# Building a better nanobody against a TonB-dependent receptor, one swap at a time

Target, a TonB-dependent receptor from *Capnocytophaga* (possibly a single domain of it): MFVQCKDVNARERDACFYDFFSQYIKQSILKSPYKELEGEATLLFSVEKDGSVALVRCVASSLYIRKEVQRTMDQFPKLIPAQQWGKPVRYFYRCRIRLN

Starting binder, a nanobody: QVQLVESGGGLVQTGGSLRLSCAASGRTSSLYDMGWFRQAPGKEREFVSSIDLDYGDTFYANSVKGRFTISRDNAKNTVYLQMNSLKAEDTAVYYCAAGDPDAFNLNSASSYIYWGQGTQVTVSS

A model of the two together, with the target as the first chain:
């Protein structure tokens, strides 16, 4: 979870996280000097107990998009991990991203 | 609509094993994820494990990783949970669930549309 989402009520935190995560990925891809950016990707990822983000699978419409997603996820800043009974726990997410 | 039916629960001693099955029937072509949740008395339903039906990726809660294995028989629309090295804290009603392809948080019960009736697993010392 992004720090910007920690004060949102519990029902809305997932939507907040989805919005920030998808924009973060899109903006990272759009900064690439190499490409016209049409396409889509589906990302399966985890947020670990220590807040690190790990990519499980990326299915993308092009190799370029897949490589840019991998680079972005490899450099992804630590997030606030999910909590269960006051302890950090690993959570899994699926995010669909469409460019243009 | 989809119906999910669990089986394989029972009583087992600490350190023992059980295998749960979940058979899906009905409009199963719309399913993207199947998995397991459990609920102990007085606790909220918690995520145990799930499998991505398109790519076969498997996911495990920290408390069960290394002890439980989820698998799927693609031909039978059936998902299995092999539970080894069982502990008293694994005692719960185990529910099979099937999710929405657009769900974001795969650990949240709210991301799953279809649910089985539950099967009791009791681990005694």

TonB-dependent receptors sit in the outer membrane of Gram-negative bacteria and take up nutrients. Residues are numbered straight along each chain shown, not by an antibody scheme.

The target's site is mostly strands, flanked by a helix and loops. It mixes greasy and aromatic residues (L44, F45, V56, V59, F92, Y93) with positive charge (R57, R90, R94, R96). The helix adds D14, F17 and Y18.

In the starting model, the binder's CDR2 lies over the target's L44, V56, R57 and V59. Its CDR3 runs along target residues 90 to 96, with F104 reaching into an aromatic pocket. Binder acids D33, D57 and D102 pair with target arginines.

Both the structures and the outcomes below come from a computer model, not from measurement, and real binding may differ. Each design is compared with the reference, meaning the best design so far.

## 1. Y55G

Y55, in the binder's CDR2, rests its ring on the target's R57 and V59. Glycine removes that side chain entirely. Does Y55G make this nanobody a better binder?

Prediction: No, it's no different, and the reference stays as it was. G55 has no steady contact with the target, and F47 and F59 each lose a greasy one. D57 picks up L44, and F104 reaches D14. These small gains may offset the losses.

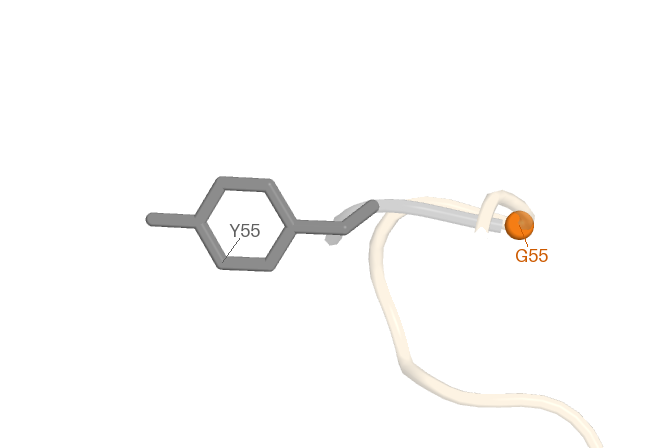
Y55G, with the old side chain in gray and the new residue in orange, the old binder laid onto the new pose; no target residue (blue in these views) is close enough to be drawn. Here and below, any dashes link polar atoms that lie close in one sampled model; the description keeps to bonds found in a majority of the models.

## 2. D100A/A109P

Both swaps are in CDR3. D100 hydrogen-bonds to the target's R94 through its backbone, while A109 has no steady contact. Does D100A/A109P favour binding or disfavour it?

Prediction: Favours it, and this design becomes the reference. A100 keeps the backbone bond, so the lost acid side chain was probably not essential. Elsewhere, D52 gains a salt bridge with the target's R94 as D102 loses its own with R96. The two swaps came together, so neither can claim the credit.

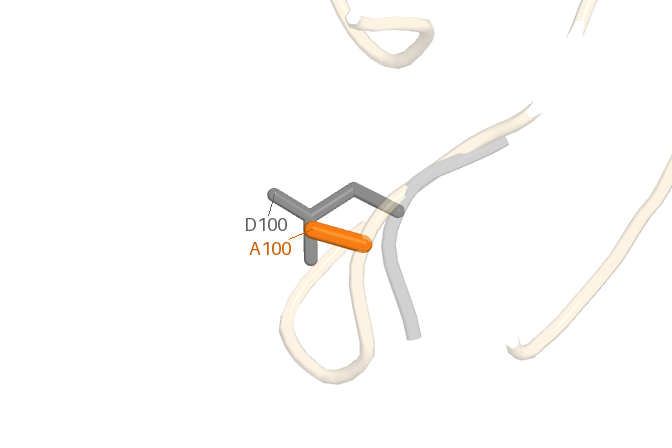
D100A in CDR3, with no target residue close enough to be drawn.

## 3. Y55Q/L106I

Y55 still covers the target's R57 and V59. L106, in CDR3, pairs backbone to backbone with F92 and lies against F92, Y93 and R94. Explain how Y55Q/L106I changes binding to the target.

Prediction: It erodes binding, so the reference stands. I106 keeps all of L106's contacts, but Q55 keeps only R57. F47, D57 and F59 lose greasy contacts too. A polar glutamine probably covers V59 less well than a tyrosine ring, though the pair leaves the blame unsettled.

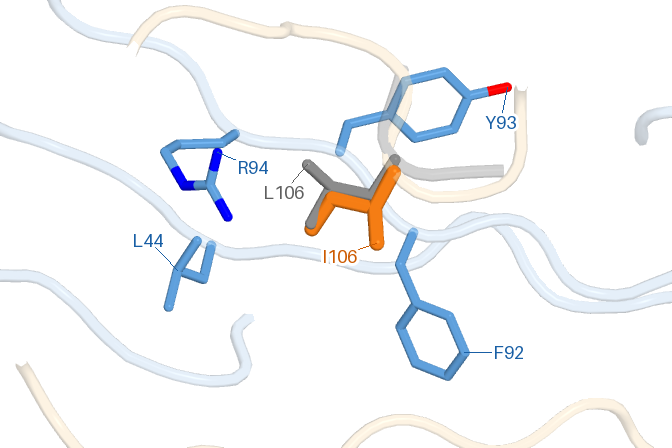
L106I beside the target's L44, F92, Y93 and R94.

## 4. A100Y/F104L

A100 offers its backbone to the target's R94. F104 fills the pocket formed by F17, Y18, F45, Y93 and C95, and also pairs with R94 through its backbone. Does A100Y/F104L make this nanobody a better binder?

Prediction: No, a much worse one, and the reference is unchanged. Y100 loses the bond to R94. L104 keeps its backbone pairing but touches only D14, Y18 and Y93 with its side chain. Leucine is smaller than phenylalanine and not aromatic, so it likely fills the pocket poorly. How much Y100 adds to the damage is unclear.

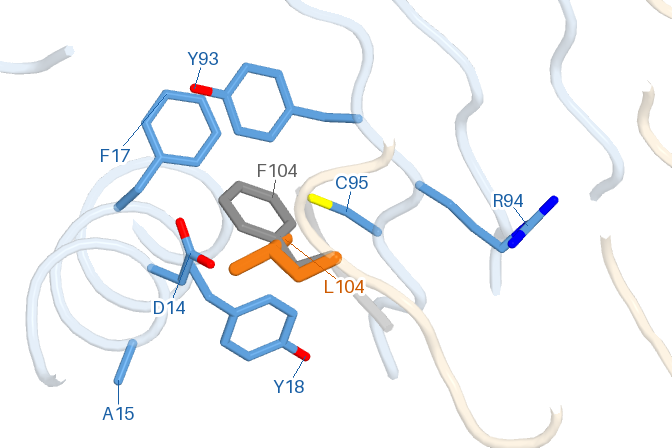
F104L among the target's D14, F17, Y18, Y93 and C95.

## 5. A103V

A103, next to F104 in CDR3, only grazes the target's R94. Does A103V favour binding or disfavour it?

Prediction: Disfavours it, and the reference holds. V103 still only grazes R94, but its neighbours change: N62 and A100 lose their hydrogen bonds to the target, and F104 trades F45 for D14. The bulkier side chain may disturb the loop around it.

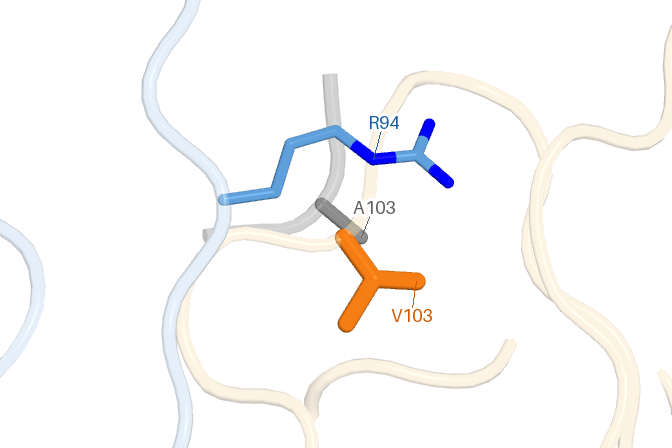
A103V near the target's R94.

## 6. Y55G

This is the swap from design 1, now made on a reference that carries A100 and P109. Y55 again rests on the target's R57 and V59. Explain how Y55G changes binding to the target.

Prediction: It weakens binding this time, and the reference stays. G55 touches nothing steadily, D52 loses its salt bridge with R94, and D57 and F59 both come away from V56. Here the missing ring seems to matter, perhaps because this reference has that salt bridge to lose.

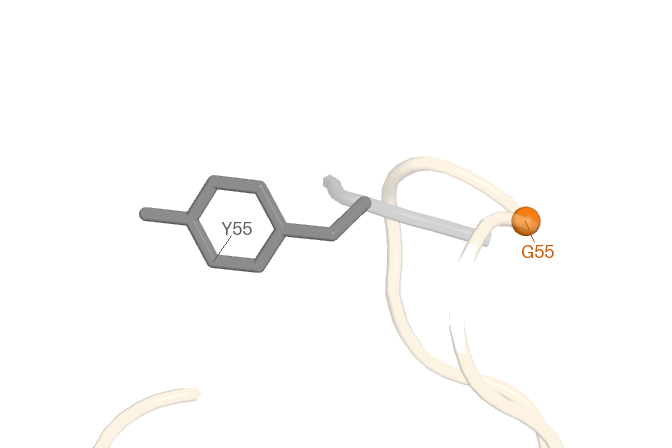
Y55G on the newer reference, the old binder laid onto the new pose, with no target residue close enough to be drawn.

## 7. I113L

I113 lies late in CDR3 and has no steady contact with the target. Does I113L make this nanobody a better binder?

Prediction: No, it's about the same, so the reference doesn't move. L113 makes no steady contact either. The two side chains are equally greasy and alike in size, which fits the flat result.

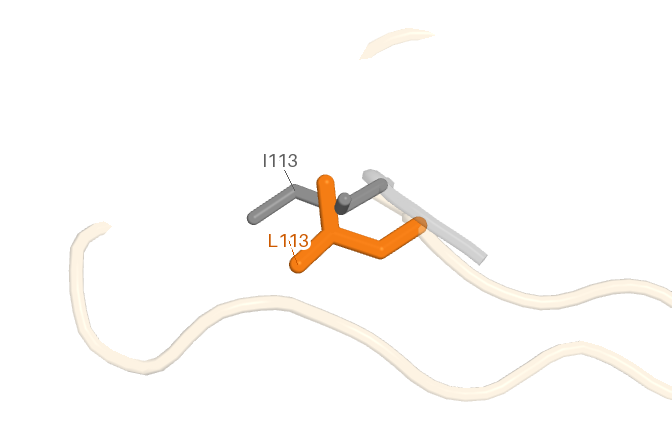
I113L, with no target residue close enough to be drawn.

## 8. D52M/N105M

D52, in CDR2, forms a salt bridge with the target's R94. N105, in CDR3, hydrogen-bonds to D14 and nestles against D14, Y91 and Y93. Does D52M/N105M favour binding or disfavour it?

Prediction: Strongly disfavours it, and the reference remains. M52 leans on L44 instead, and M105 keeps its neighbours but not the hydrogen bond. Methionine has neither the charge to pair with R94 nor the polar group to satisfy D14. The pair doesn't show which loss costs more.

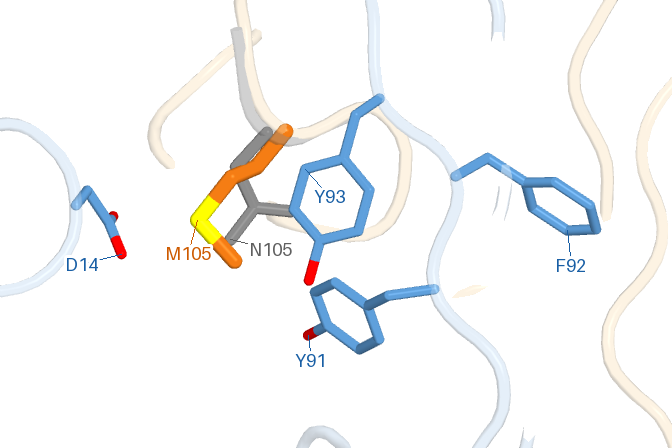
N105M beside the target's D14, Y91, F92 and Y93.

## 9. Y32N

Y32, in CDR1, sits at the edge of the site, brushing the target's R94 and R96. Explain how Y32N changes binding to the target.

Prediction: It leaves binding much as it is, and the reference is kept. N32 brushes only R96. D102 regains a salt bridge with R96, while D57 lets go of L44. With so little contact at the start, there was little to lose.

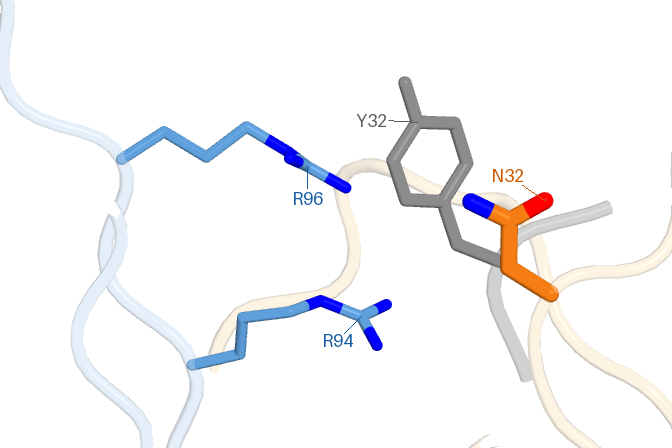
Y32N near the target's R94 and R96.

## 10. F104Y/L106P

F104 sits in the aromatic pocket, and L106 pairs with the backbone of the target's F92. Does F104Y/L106P make this nanobody a better binder?

Prediction: No, a far worse one, and the reference stands. The whole pose shifts. Y104 leaves the pocket for F92 and R94, and P106 keeps only a side-chain contact with F92. Proline has no backbone N–H to offer a hydrogen bond, which may help explain the lost pairing. Tyrosine's added hydroxyl may also suit the pocket badly, but the two effects can't be separated.

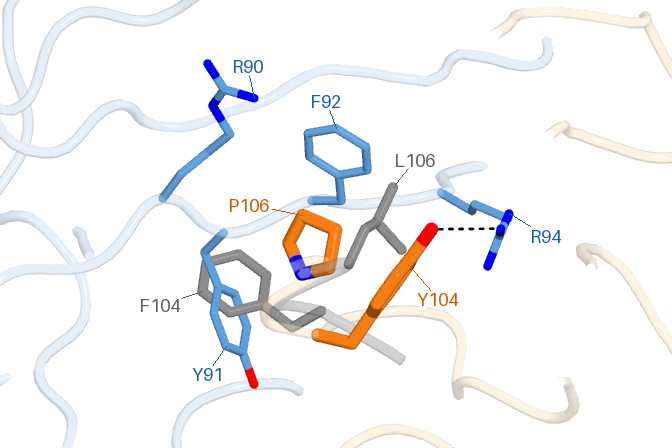
F104Y and L106P near the target's R90, Y91, F92 and R94, the old binder laid onto the new pose.

## 11. F59V/F104I

F59, in CDR2, covers the target's L44, V56 and F92, while F104 fills its pocket. Does F59V/F104I favour binding or disfavour it?

Prediction: Disfavours it, and the reference is unchanged. V59 keeps only F92, and in the pocket I104's side chain keeps only Y18. Both replacements are greasy but smaller than phenylalanine, so lost surface is the likely cause, with the shares unknown.

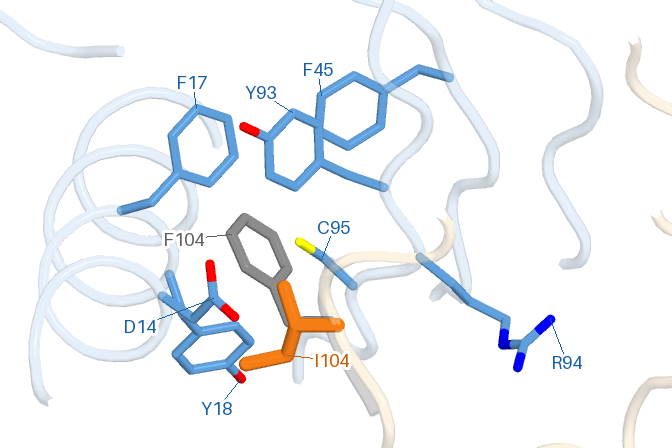
F104I in the pocket lined by the target's F17, Y18, F45, Y93 and C95.

## 12. Y55R

Y55 again covers the target's R57 and V59. Explain how Y55R changes binding to the target.

Prediction: It harms binding, so the reference stays. R55 still reaches both residues, but it sets one positive charge near another, R57. D52 also loses its salt bridge with R94, and D57 its contacts with L44 and V56. Repulsion between the arginines is a plausible reason.

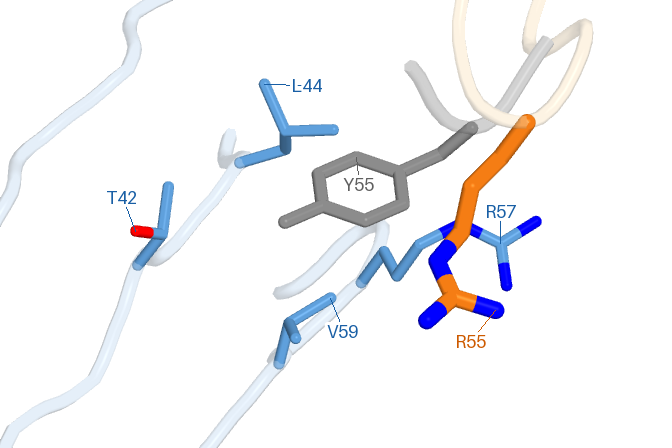
Y55R beside the target's T42, L44, R57 and V59.

## 13. D33T/A103V

D33, in CDR1, forms a salt bridge with the target's R94. A103 only grazes R94, and A103V was tried alone in design 5. Does D33T/A103V make this nanobody a better binder?

Prediction: Yes, it does, and it becomes the new reference. This is surprising, because T33 and V103 both merely graze R94, and hydrogen bonds from N62 and A100 disappear. The contacts don't explain the gain. Since A103V alone was predicted to hurt, the benefit seems to need D33T, but D33T was never tested by itself.

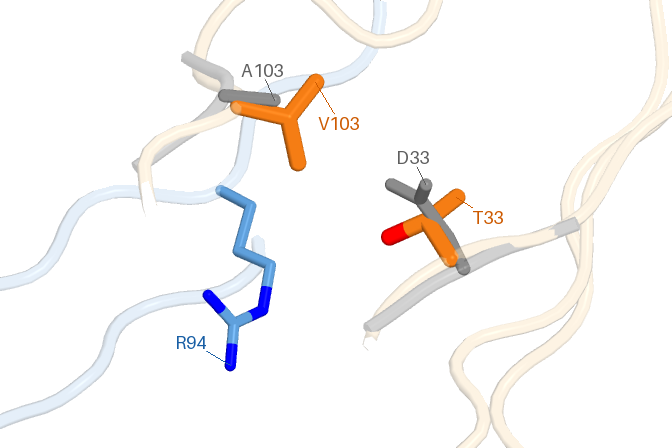
D33T and A103V near the target's R94.

## 14. S108R

S108, in CDR3, lies just within reach of the target's D14. Does S108R favour binding or disfavour it?

Prediction: Disfavours it, and the reference holds. R108 does form a salt bridge with D14, yet the design still falls behind. Holding a long, flexible side chain in place may cost more than the new bond returns.

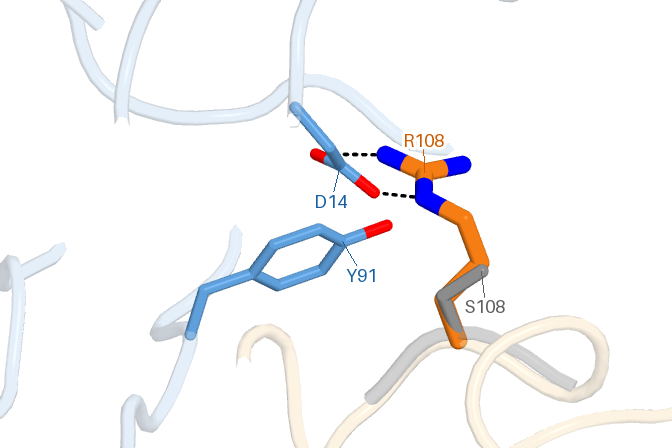
S108R reaching towards the target's D14 and Y91.

## 15. F59W/F104L

F59 covers the target's L44, V56 and F92, and F104 fills the pocket of F17, Y18, Y93 and C95. Explain how F59W/F104L changes binding to the target.

Prediction: It badly erodes binding, and the reference remains. W59 keeps all three of F59's contacts, but L104's side chain leaves the pocket and touches only R94. That points towards the lost aromatic ring at 104, though W59 isn't cleared.

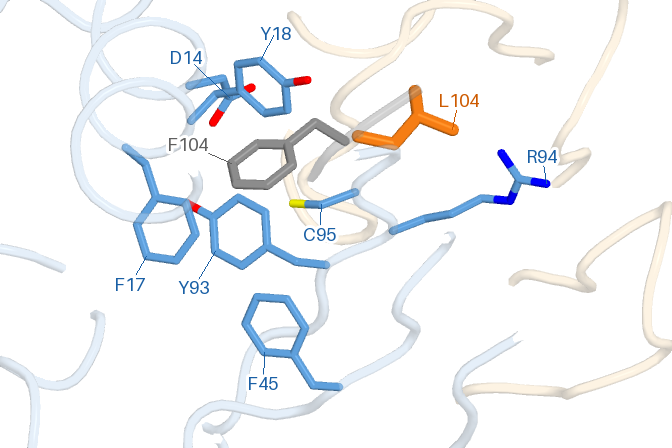
F104L beside the target's F17, Y18, F45, Y93 and R94.

## 16. A100G

A100, in CDR3, no longer has a steady contact with the target in the current reference. Does A100G make this nanobody a better binder?

Prediction: Yes, it does, and it replaces the reference. G100 makes no steady contact either, and P101 even loses its backbone bond to R94, so the contacts don't account for the gain. Glycine's extra flexibility may let the loop settle better.

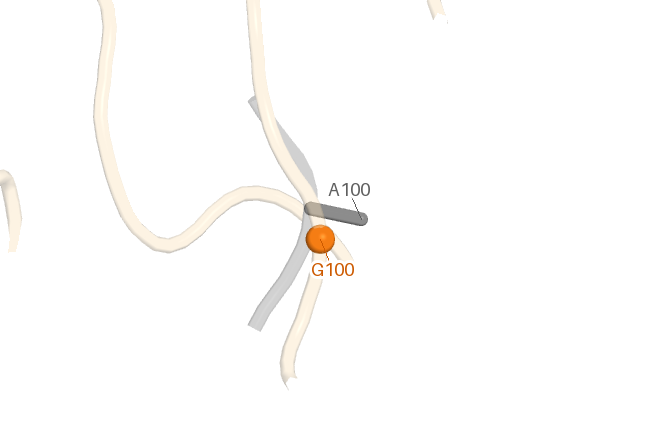
A100G in CDR3, with no target residue close enough to be drawn.

## The best design

The best design carries D33T, D100G, A103V and A109P, and is predicted to be far better than the start: QVQLVESGGGLVQTGGSLRLSCAASGRTSSLYTMGWFRQAPGKEREFVSSIDLDYGDTFYANSVKGRFTISRDNAKNTVYLQMNSLKAEDTAVYYCAAGGPDVFNLNSPSSYIYWGQGTQVTVSS

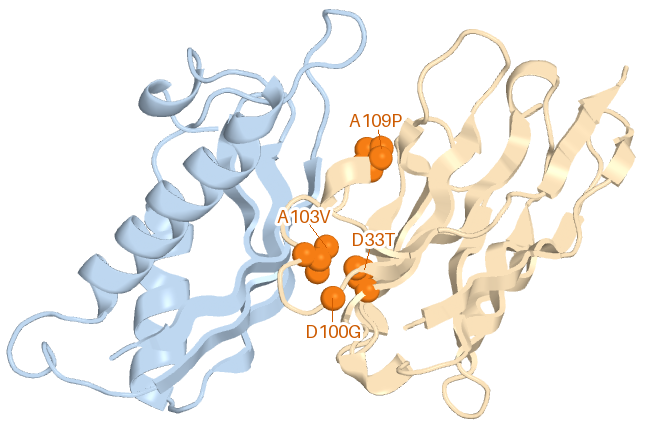
The whole complex, target in pale blue and binder in pale orange, with the side chains that differ from the start as orange spheres.

## What this target wants from a binder

The predictions favor an aromatic anchor at binder position 104, in the pocket of F17, Y18, Y93 and C95. Leucine, isoleucine and tyrosine all came with losses there, though always alongside a second swap. Position 59 probably wants a large greasy side chain over L44, V56 and F92, but it too was only changed in pairs.

Position 55 favors tyrosine over R57 and V59. Glycine was neutral once and harmful once, and arginine, beside R57, was harmful.

The target's arginines call for acids: in the final model, D52 and D54 pair with R94, and D57 with R57. More charge isn't always better, since the best design lacks D33, and S108R lost ground despite its new salt bridge.

N105 suits D14 with a polar group, and L106 lines up with F92. Proline at 106 is best avoided, with the caution that it was tested only alongside F104Y. Position 100 seems to prefer something small, while 32 and 113 tolerated the one swap each received.